# A nanobody against a xylose isomerase-like TIM barrel protein

The surface covered by this nanobody consisted largely of loops, with some helix and strand, and presented a mixture of acidic, aromatic and basic side chains. It belonged to a xylose isomerase-like TIM barrel domain-containing protein from Alphaproteobacteria.

Target sequence: MRVSAQLYTVRNCGDLGDQLQLAAACGYADVETTGLHDLTAPQMARIVAQSGLRVRSAHFDWEEFEGHLPGIQDLLERLECPVAVMPWLAPEARPDTAEGWKAVSGQLSQWAAQLSGSGVRLAYHNHDFDLVGYPSQTPLDVILETRNVFWQPDIGWLGAAYLDPVEMIERYADRVVSVHAKDVNPGRKGDARWRDLGQGDIDWSAVIDALDRTACSDLFVEHDESPNPATTLKTGRRFLTDLLKGRI

Starting nanobody: QVQLVESGGGLVQAGGSLRLSCAASGFASYNSIDAWFRRAPGKEREFVAAIRRSSGSTYYTDSVKGRFTISRDHAKNTVSLQMNSLRPEDTAVYYCARDGGYLEGVFRGHPDYWGQGTRVTVSA

Predicted complex (target, then binder):
Amino acid sequence: MRVSAQLYTVRNCGDLGDQLQLAAACGYADVETTGLHDLTAPQMARIVAQSGLRVRSAHFDWEEFEGHLPGIQDLLERLECPVAVMPWLAPEARPDTAEGWKAVSGQLSQWAAQLSGSGVRLAYHNHDFDLVGYPSQTPLDVILETRNVFWQPDIGWLGAAYLDPVEMIERYADRVVSVHAKDVNPGRKGDARWRDLGQGDIDWSAVIDALDRTACSDLFVEHDESPNPATTLKTGRRFLTDLLKGRI
Amino acid sequence: QVQLVESGGGLVQAGGSLRLSCAASGFASYNSIDAWFRRAPGKEREFVAAIRRSSGSTYYTDSVKGRFTISRDHAKNTVSLQMNSLRPEDTAVYYCARDGGYLEGVFRGHPDYWGQGTRVTVSA
Repeated sequence: MRVSAQLYTVRNCGDLGDQLQLAAACGYADVETTGLHDLTAPQMARIVAQSGLRVRSAHFDWEEFEGHLPGIQDLLERLECPVAVMPWLAPEARPDTAEGWKAVSGQLSQWAAQLSGSGVRLAYHNHDFDLVGYPSQTPLDVILETRNVFWQPDIGWLGAAYLDPVEMIERYADRVVSVHAKDVNPGRKGDARWRDLGQGDIDWSAVIDALDRTACSDLFVEHDESPNPATTLKTGRRFLTDLLKGRI
Repeated sequence: QVQLVESGGGLVQAGGSLRLSCAASGFASYNSIDAWFRRAPGKEREFVAAIRRSSGSTYYTDSVKGRFTISRDHAKNTVSLQMNSLRPEDTAVYYCARDGGYLEGVFRGHPDYWGQGTRVTVSA
């Protein structure tokens, strides 16, 4: 498993080029992007190439998939990026029925099938709204019924929902492609819940043990509202690297 | 480099209308999102409206639905906010914003680029 950076953590530290340079200075070789940074696919690919970093995963919203899948495919080919992630639906687009979530799942499956033709896997990334439902069926459970849609667990959001990340990873072990390594104190309010890795309530040693039984390729370090994004990336990389080295 | 300049703010009486405009310079991808936010006195900046360039899809916060309309003029690279049936609680500094297509980030108040803001005052 690689220790990689989710660039959302450093979104306030400049443009894409600046964010990549900061990740490299923090010791990362691999990153995850969000959106297009108001660039064309050739422009974005040129900036990534100039950085010397690799994009291993990329987030795109529902409408980007719905209207622009060929553009997503073009970008991912240029980047040699193997994973596309759909992380979020606008509140008004979220179904309140199982039938509605089955329709969401069916659409994700169609996009996954189209992307697989170019060697790209589609993953869903959970938040909180997809973890609420009947004990036997959440929106996440409905989405993952579709076997060609993979999962990128957000460990912070699982913890914020008071779910055991280890149990969740084990339940869907054949679906996990990567994780958001986001730490949390779920008893705090709002964005104060998010913590630098090792400072929250997540047992990362247990999470990594569970991930060893998956095909997880990357641990993407993330903090949604870091007061010091560079420190978050540096200390997060060290924390996870030390845990991974202690296991060989 | 994207630059955003708002105009059209001012003083208006309750029940009145105002049209804000945002002139953009620099490249916008086909997936770009243009948005309006506002900061009322003593409050945090909040999402008001967004439009995706490619689809024309629009999004509004609940308190402005049916009263405000976001639109684009592709030829002039401008985005506008038509504000009708204005109320004193609409008094705020209004900010134009642009994002490279990450709608979640826009909803959470984290677009890639911000304008300087234009003040709207709605008198009783």

All complexes were modelled, and all binding outcomes were predicted from them rather than measured. Numbering runs sequentially along each chain and follows no antibody scheme.

At the start, the binder's CDR1 loop lay against target Leu36, Asp38, Glu64 and His68, while CDR2 faced target Asp61 and Glu63. CDR3 spanned a region that included target Tyr8, Trp88, His127 and Asp224. Each step mutated the best design so far, called the baseline, and was judged against it.

## 1. Glu104 to Val

Mutating Glu104 to Val gave a worse predicted binder. This CDR3 glutamate had rested against target Trp88 and His127 and hydrogen-bonded to the histidine. With valine, the binder could not be placed reliably. A short, branched hydrocarbon cannot form that bond, so the loss of polarity or reach probably mattered. Glu104 was retained.

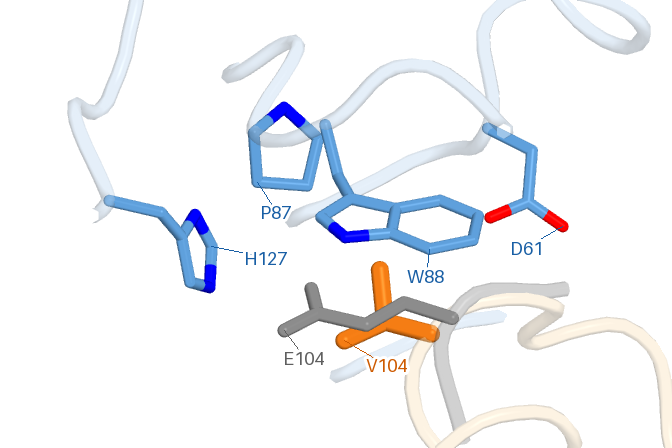
Binder Glu104 to Val, with the old side chain in gray, the new one in orange, and target Asp61, Pro87, Trp88 and His127 in blue. These views use one predicted model apiece and draw its polar contacts as dashes; some don't hold up in repeat predictions, and the text doesn't count them.

## 2. Asp99 to Asn and Tyr102 to Asn

Changing both Asp99 and Tyr102 to Asn was predicted to make the nanobody bind better. In CDR3, position 99 had no persistent target contact in either form. Tyr102 had touched target Tyr8 and Thr34, whereas the smaller asparagine kept only Thr34. Binder His110 gained packing against target Tyr8 and a hydrogen bond to Asp191, while binder Ser57 lost its bond to target Glu63.

Removing the bulky ring may have let CDR3 settle differently, but neither mutation was tested alone. Both entered the baseline.

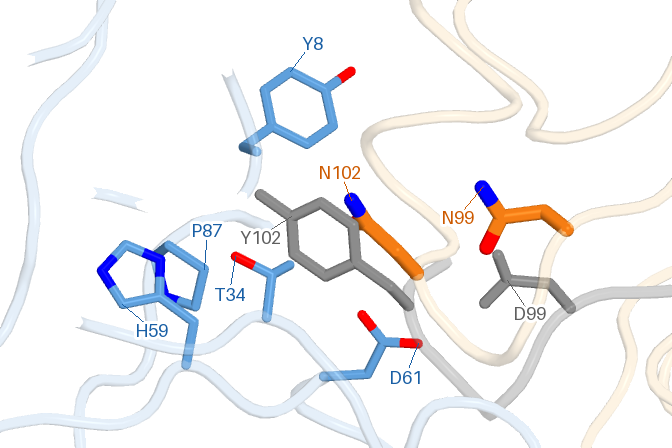
Binder Asp99 to Asn and Tyr102 to Asn, with target Tyr8, Thr34, His59 and Asp61.

## 3. Arg108 to Asn and His110 to Asn

In silico, mutating Arg108 and His110 to Asn sharply lowered affinity. In CDR3, Arg108 had formed a salt bridge with target Asp224, despite the nearby positive charge of target Lys182. His110 had hydrogen-bonded to target Tyr8 and Asp191 and lain against Tyr8 and Arg11.

The variant had no dependable bound arrangement and was discarded. Asparagine offers neither arginine's charge nor histidine's ring, and either loss could have been responsible.

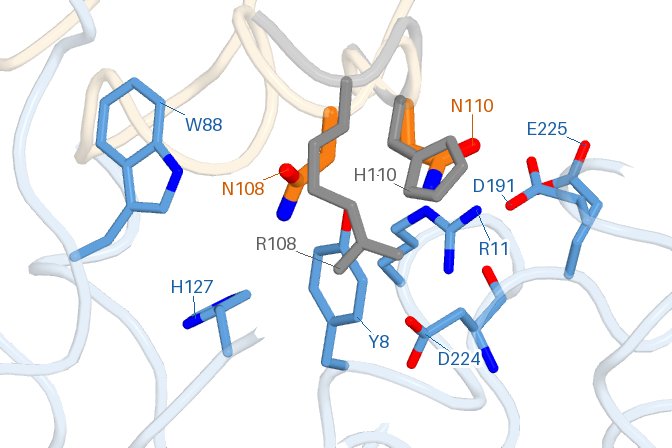
Binder Arg108 to Asn and His110 to Asn, overlaid on the earlier pose, with target Tyr8, Arg11, Asp191 and Asp224.

## 4. Gly101 to Lys and Asn102 to Arg

Gly101 to Lys with Asn102 to Arg yielded a far worse predicted binder. These CDR3 residues had made modest contacts, the glycine grazing target Gly35 and Asp61 and the asparagine meeting Thr34. Afterwards, the binder's position was uncertain. Positive charges might seem suited to an acidic neighbourhood, but the long side chains may have lacked room, or the loop may have needed glycine's flexibility. The baseline stood.

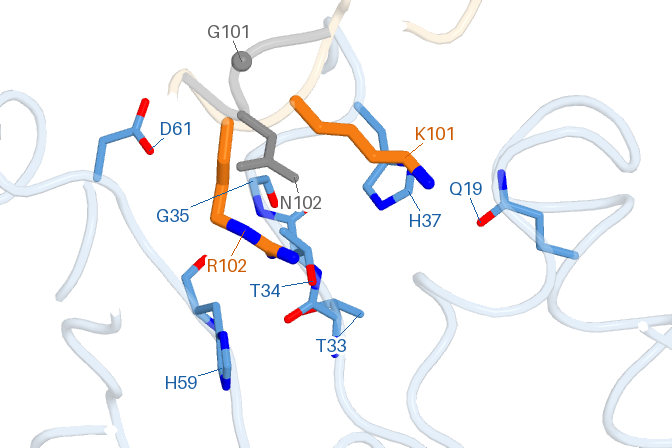
Binder Gly101 to Lys and Asn102 to Arg, overlaid on the earlier pose, with target Thr34, Gly35, His37 and Asp61.

## 5. His110 to Tyr

His110 to Tyr made the nanobody bind far worse in the prediction. The histidine had fitted among target Tyr8, Arg11 and Asp191, and no convincing complex emerged with tyrosine. An aromatic ring alone was apparently insufficient: tyrosine is longer and cannot reproduce the hydrogen-bonding geometry of histidine's ring nitrogens. His110 stayed.

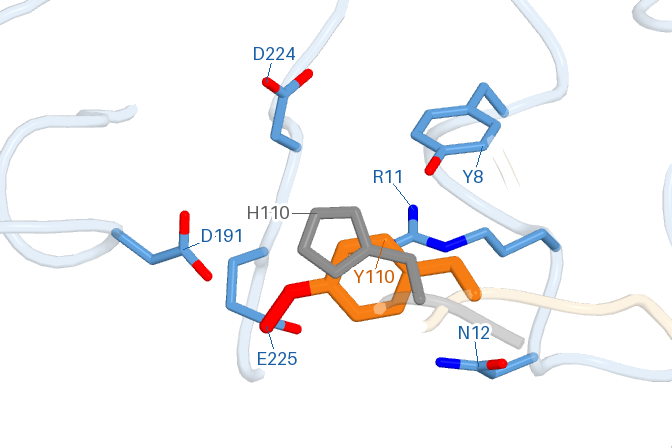
Binder His110 to Tyr, with target Tyr8, Arg11, Asp191 and Glu225.

## 6. Leu103 to Gly and Arg108 to Gly

Computed affinity fell steeply when Leu103 and Arg108 were both mutated to Gly. In CDR3, Leu103 had leaned on target Trp88 while its backbone hydrogen-bonded to target Asp61. Glycine could replace neither that nonpolar packing nor the arginine's salt bridge to target Asp224, and it may also have loosened the loop. The variant lacked a reliable pose and was set aside, with the effects of its mutations unseparated.

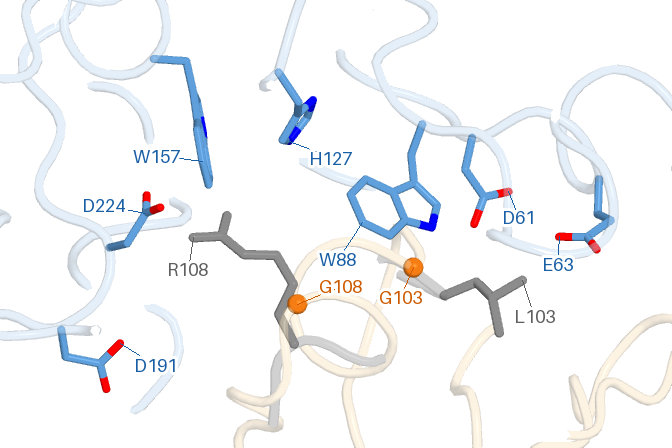
Binder Leu103 to Gly and Arg108 to Gly, with target Asp61, Trp88, Asp191 and Asp224.

## 7. Gly100 to Trp

Gly100 to Trp produced a worse binder in the model. This CDR3 glycine had made a backbone-to-backbone hydrogen bond with target His37. Tryptophan instead packed against target His37 and Asp38. Its bulk probably hindered the close approach of the main chains, at a cost the new packing did not repay. Glycine was kept.

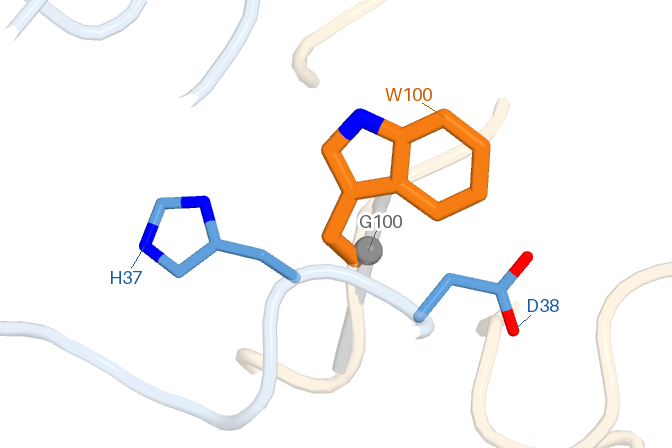
Binder Gly100 to Trp, with target His37 and Asp38.

## 8. Ser32 to Thr and Arg108 to Ser

With Ser32 to Thr and Arg108 to Ser, the nanobody was expected to bind far worse. Ser32 in CDR1 had hydrogen-bonded to target Asp38. Threonine preserves a hydroxyl, whereas serine at 108 lacks the length and charge that had engaged target Asp224. The arginine's loss was thus the likelier cause, although no trustworthy pose remained to inspect and threonine's added methyl could have contributed. Neither mutation was kept.

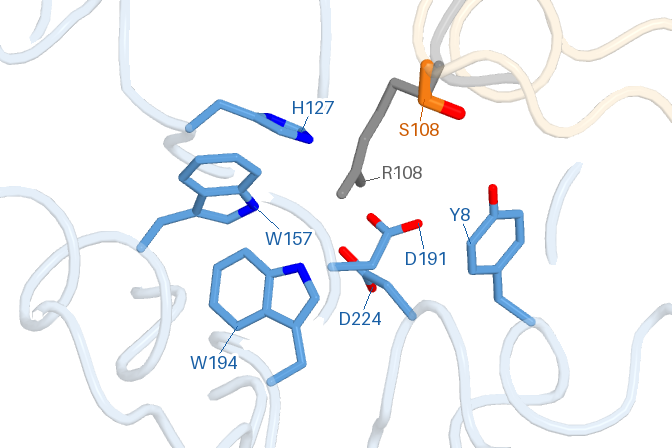
Binder Arg108 to Ser, with target Trp157, Asp191, Trp194 and Asp224.

## 9. Ser29 to Ala and Arg108 to Asn

In silico, Ser29 to Ala with Arg108 to Asn greatly reduced affinity. Ser29 in CDR1 had touched and hydrogen-bonded to target Asp38. Alanine removed its hydroxyl, while asparagine removed the charge facing target Asp224. The modelled complex again became uncertain, a pattern that pointed toward Arg108 without isolating it. The baseline was unchanged.

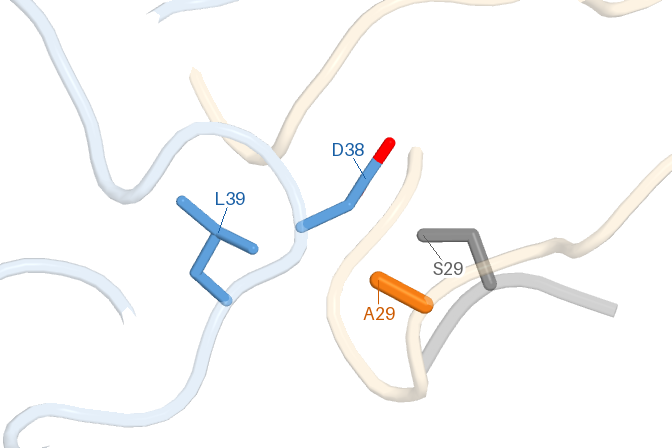
Binder Ser29 to Ala, overlaid on the earlier pose, with target Asp38 and Leu39.

## 10. Arg52 to Lys

Arg52 to Lys gave a worse predicted binder. The CDR2 arginine had formed salt bridges with target Asp61 and Glu63. Lysine engaged only Glu63, although binder Ser57 regained its hydrogen bond to that residue. Arginine's broad guanidinium group probably spanned the neighbouring carboxylates in a way that lysine's compact amine could not. Arg52 remained.

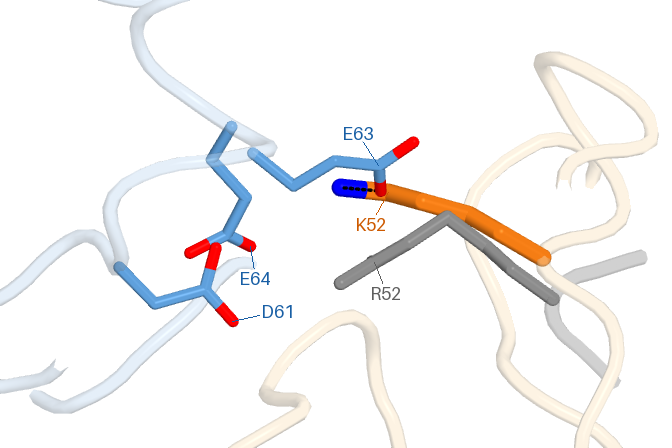
Binder Arg52 to Lys, with target Asp61, Glu63 and Glu64.

## 11. Arg53 to Tyr

Arg53 to Tyr was predicted to make the nanobody bind far better. Neither residue at this CDR2 position made lasting contact with the target. Changes appeared instead in CDR1, where binder Tyr30 gained a backbone hydrogen bond to target Asp38 and packing against Leu39 and Thr40, while binder Ser29 ceased to pack against Asp38.

The mutation may have reshaped the adjacent loop, but direct contacts did not explain the gain. Tyr53 joined Asn99 and Asn102 in the baseline.

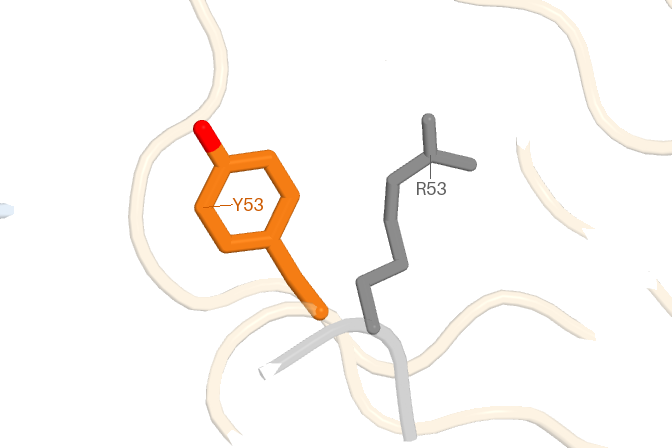
Binder Arg53 to Tyr, with no target residue near enough to be drawn.

## 12. Ser55 to His and Arg108 to Glu

Modelled affinity dropped sharply with Ser55 to His and Arg108 to Glu. In this baseline, Ser55 of CDR2 hydrogen-bonded to target Glu63, and Arg108 formed salt bridges with target Asp191 and Asp224. Glutamate would probably be repelled by those aspartates, and histidine may have crowded Glu63. No credible pose was found, and both mutations were dropped.

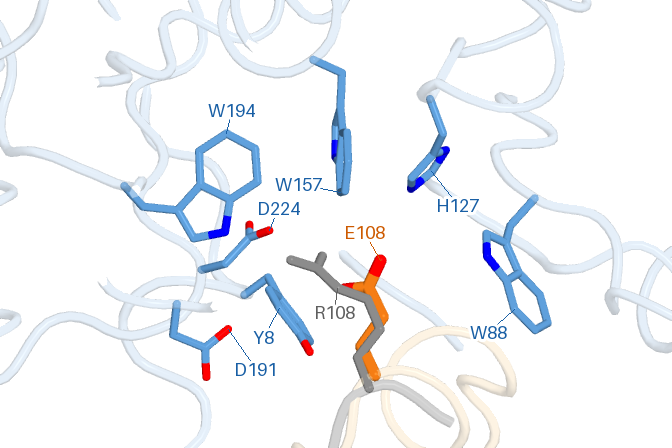
Binder Arg108 to Glu, with target Trp157, Asp191, Trp194 and Asp224.

## 13. Tyr30 to Arg

Tyr30 to Arg resulted in a far worse predicted binder. The tyrosine had lain along target Leu39, Thr40 and Gln43, with its backbone bonded to Asp38. Arginine merely brushed target His68. Binder Asn31 and Ser32 also lost contacts with target Asp38, and binder Ser55 with Glu63, although binder Gly100 gained a backbone bond to target Leu36. The ring had probably helped to seat CDR1 as a whole, and it was retained.

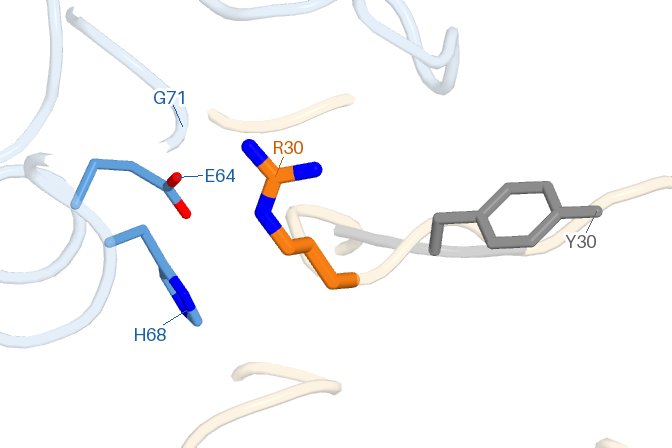
Binder Tyr30 to Arg, with the old binder overlaid on the new pose, beside target Glu64, His68 and Gly71.

## 14. Ser57 to Asp

Ser57 to Asp made the nanobody bind far worse in the model. The CDR2 serine had hydrogen-bonded to target Glu63, and aspartate put a like charge beside it. Binder Tyr30 left target Asp38, Leu39 and Thr40 for His68, while binder Ser29 and Ser32 regained earlier contacts with Asp38. Since the serine's bond had been lost in step 2 without net harm, repulsion was the likelier explanation. The mutation was rejected.

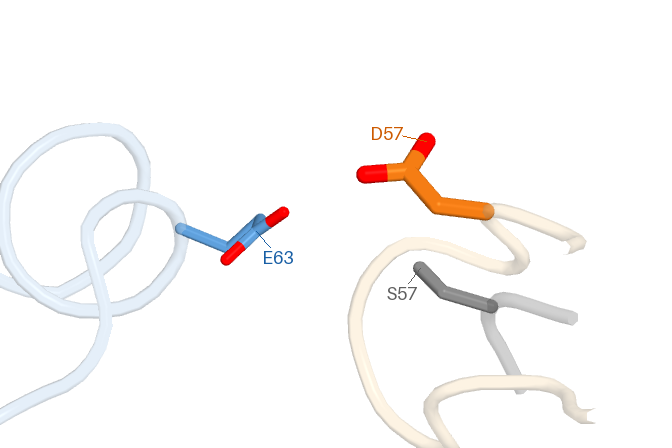
Binder Ser57 to Asp, with target Glu63.

## The resulting design and the target's preferences

The best design came from step 11 and carried Arg53 to Tyr, Asp99 to Asn and Tyr102 to Asn. It was predicted to bind far better than the starting nanobody, with a confidently modelled interface.

Final sequence: QVQLVESGGGLVQAGGSLRLSCAASGFASYNSIDAWFRRAPGKEREFVAAIRYSSGSTYYTDSVKGRFTISRDHAKNTVSLQMNSLRPEDTAVYYCARNGGNLEGVFRGHPDYWGQGTRVTVSA

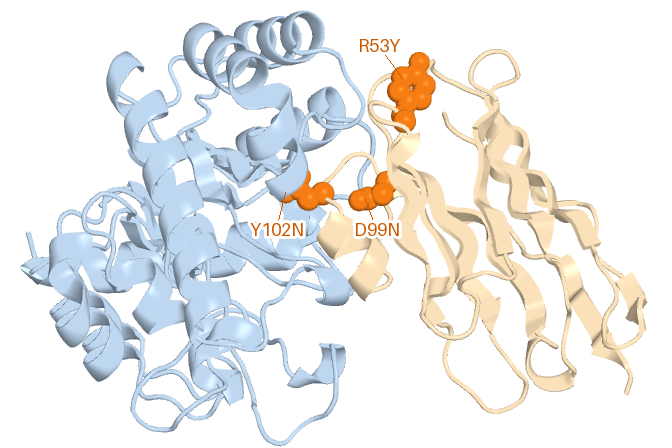
The whole final complex, with the target in pale blue, the binder in pale orange and the mutated side chains as orange spheres.

In CDR3, the predictions favored a long cation, Arg108, facing target Asp191 and Asp224, and a compact polar ring, His110, beside target Tyr8 and Arg11. Every variant lacking Arg108 fared far worse, though each carried another mutation. Nonpolar Leu103 and Phe107 covered target Trp88, and Glu104 supplied a hydrogen bond to target His127. Small residues at binder positions 100 to 102 suited the target stretch from Thr34 to Asp38.

In CDR2, the predictions favored Arg52 across target Asp61 and Glu63, with neutral hydroxyls from Ser55, Ser57 and Tyr59 around Glu63. They preferred tyrosine to arginine both at position 53, apparently indirectly, and at CDR1 position 30, against target Leu39 and Thr40. They disfavored acidic residues facing the target's carboxylates, bulk where the backbones met, and substitutes that kept a charge or ring but altered its hydrogen-bonding geometry.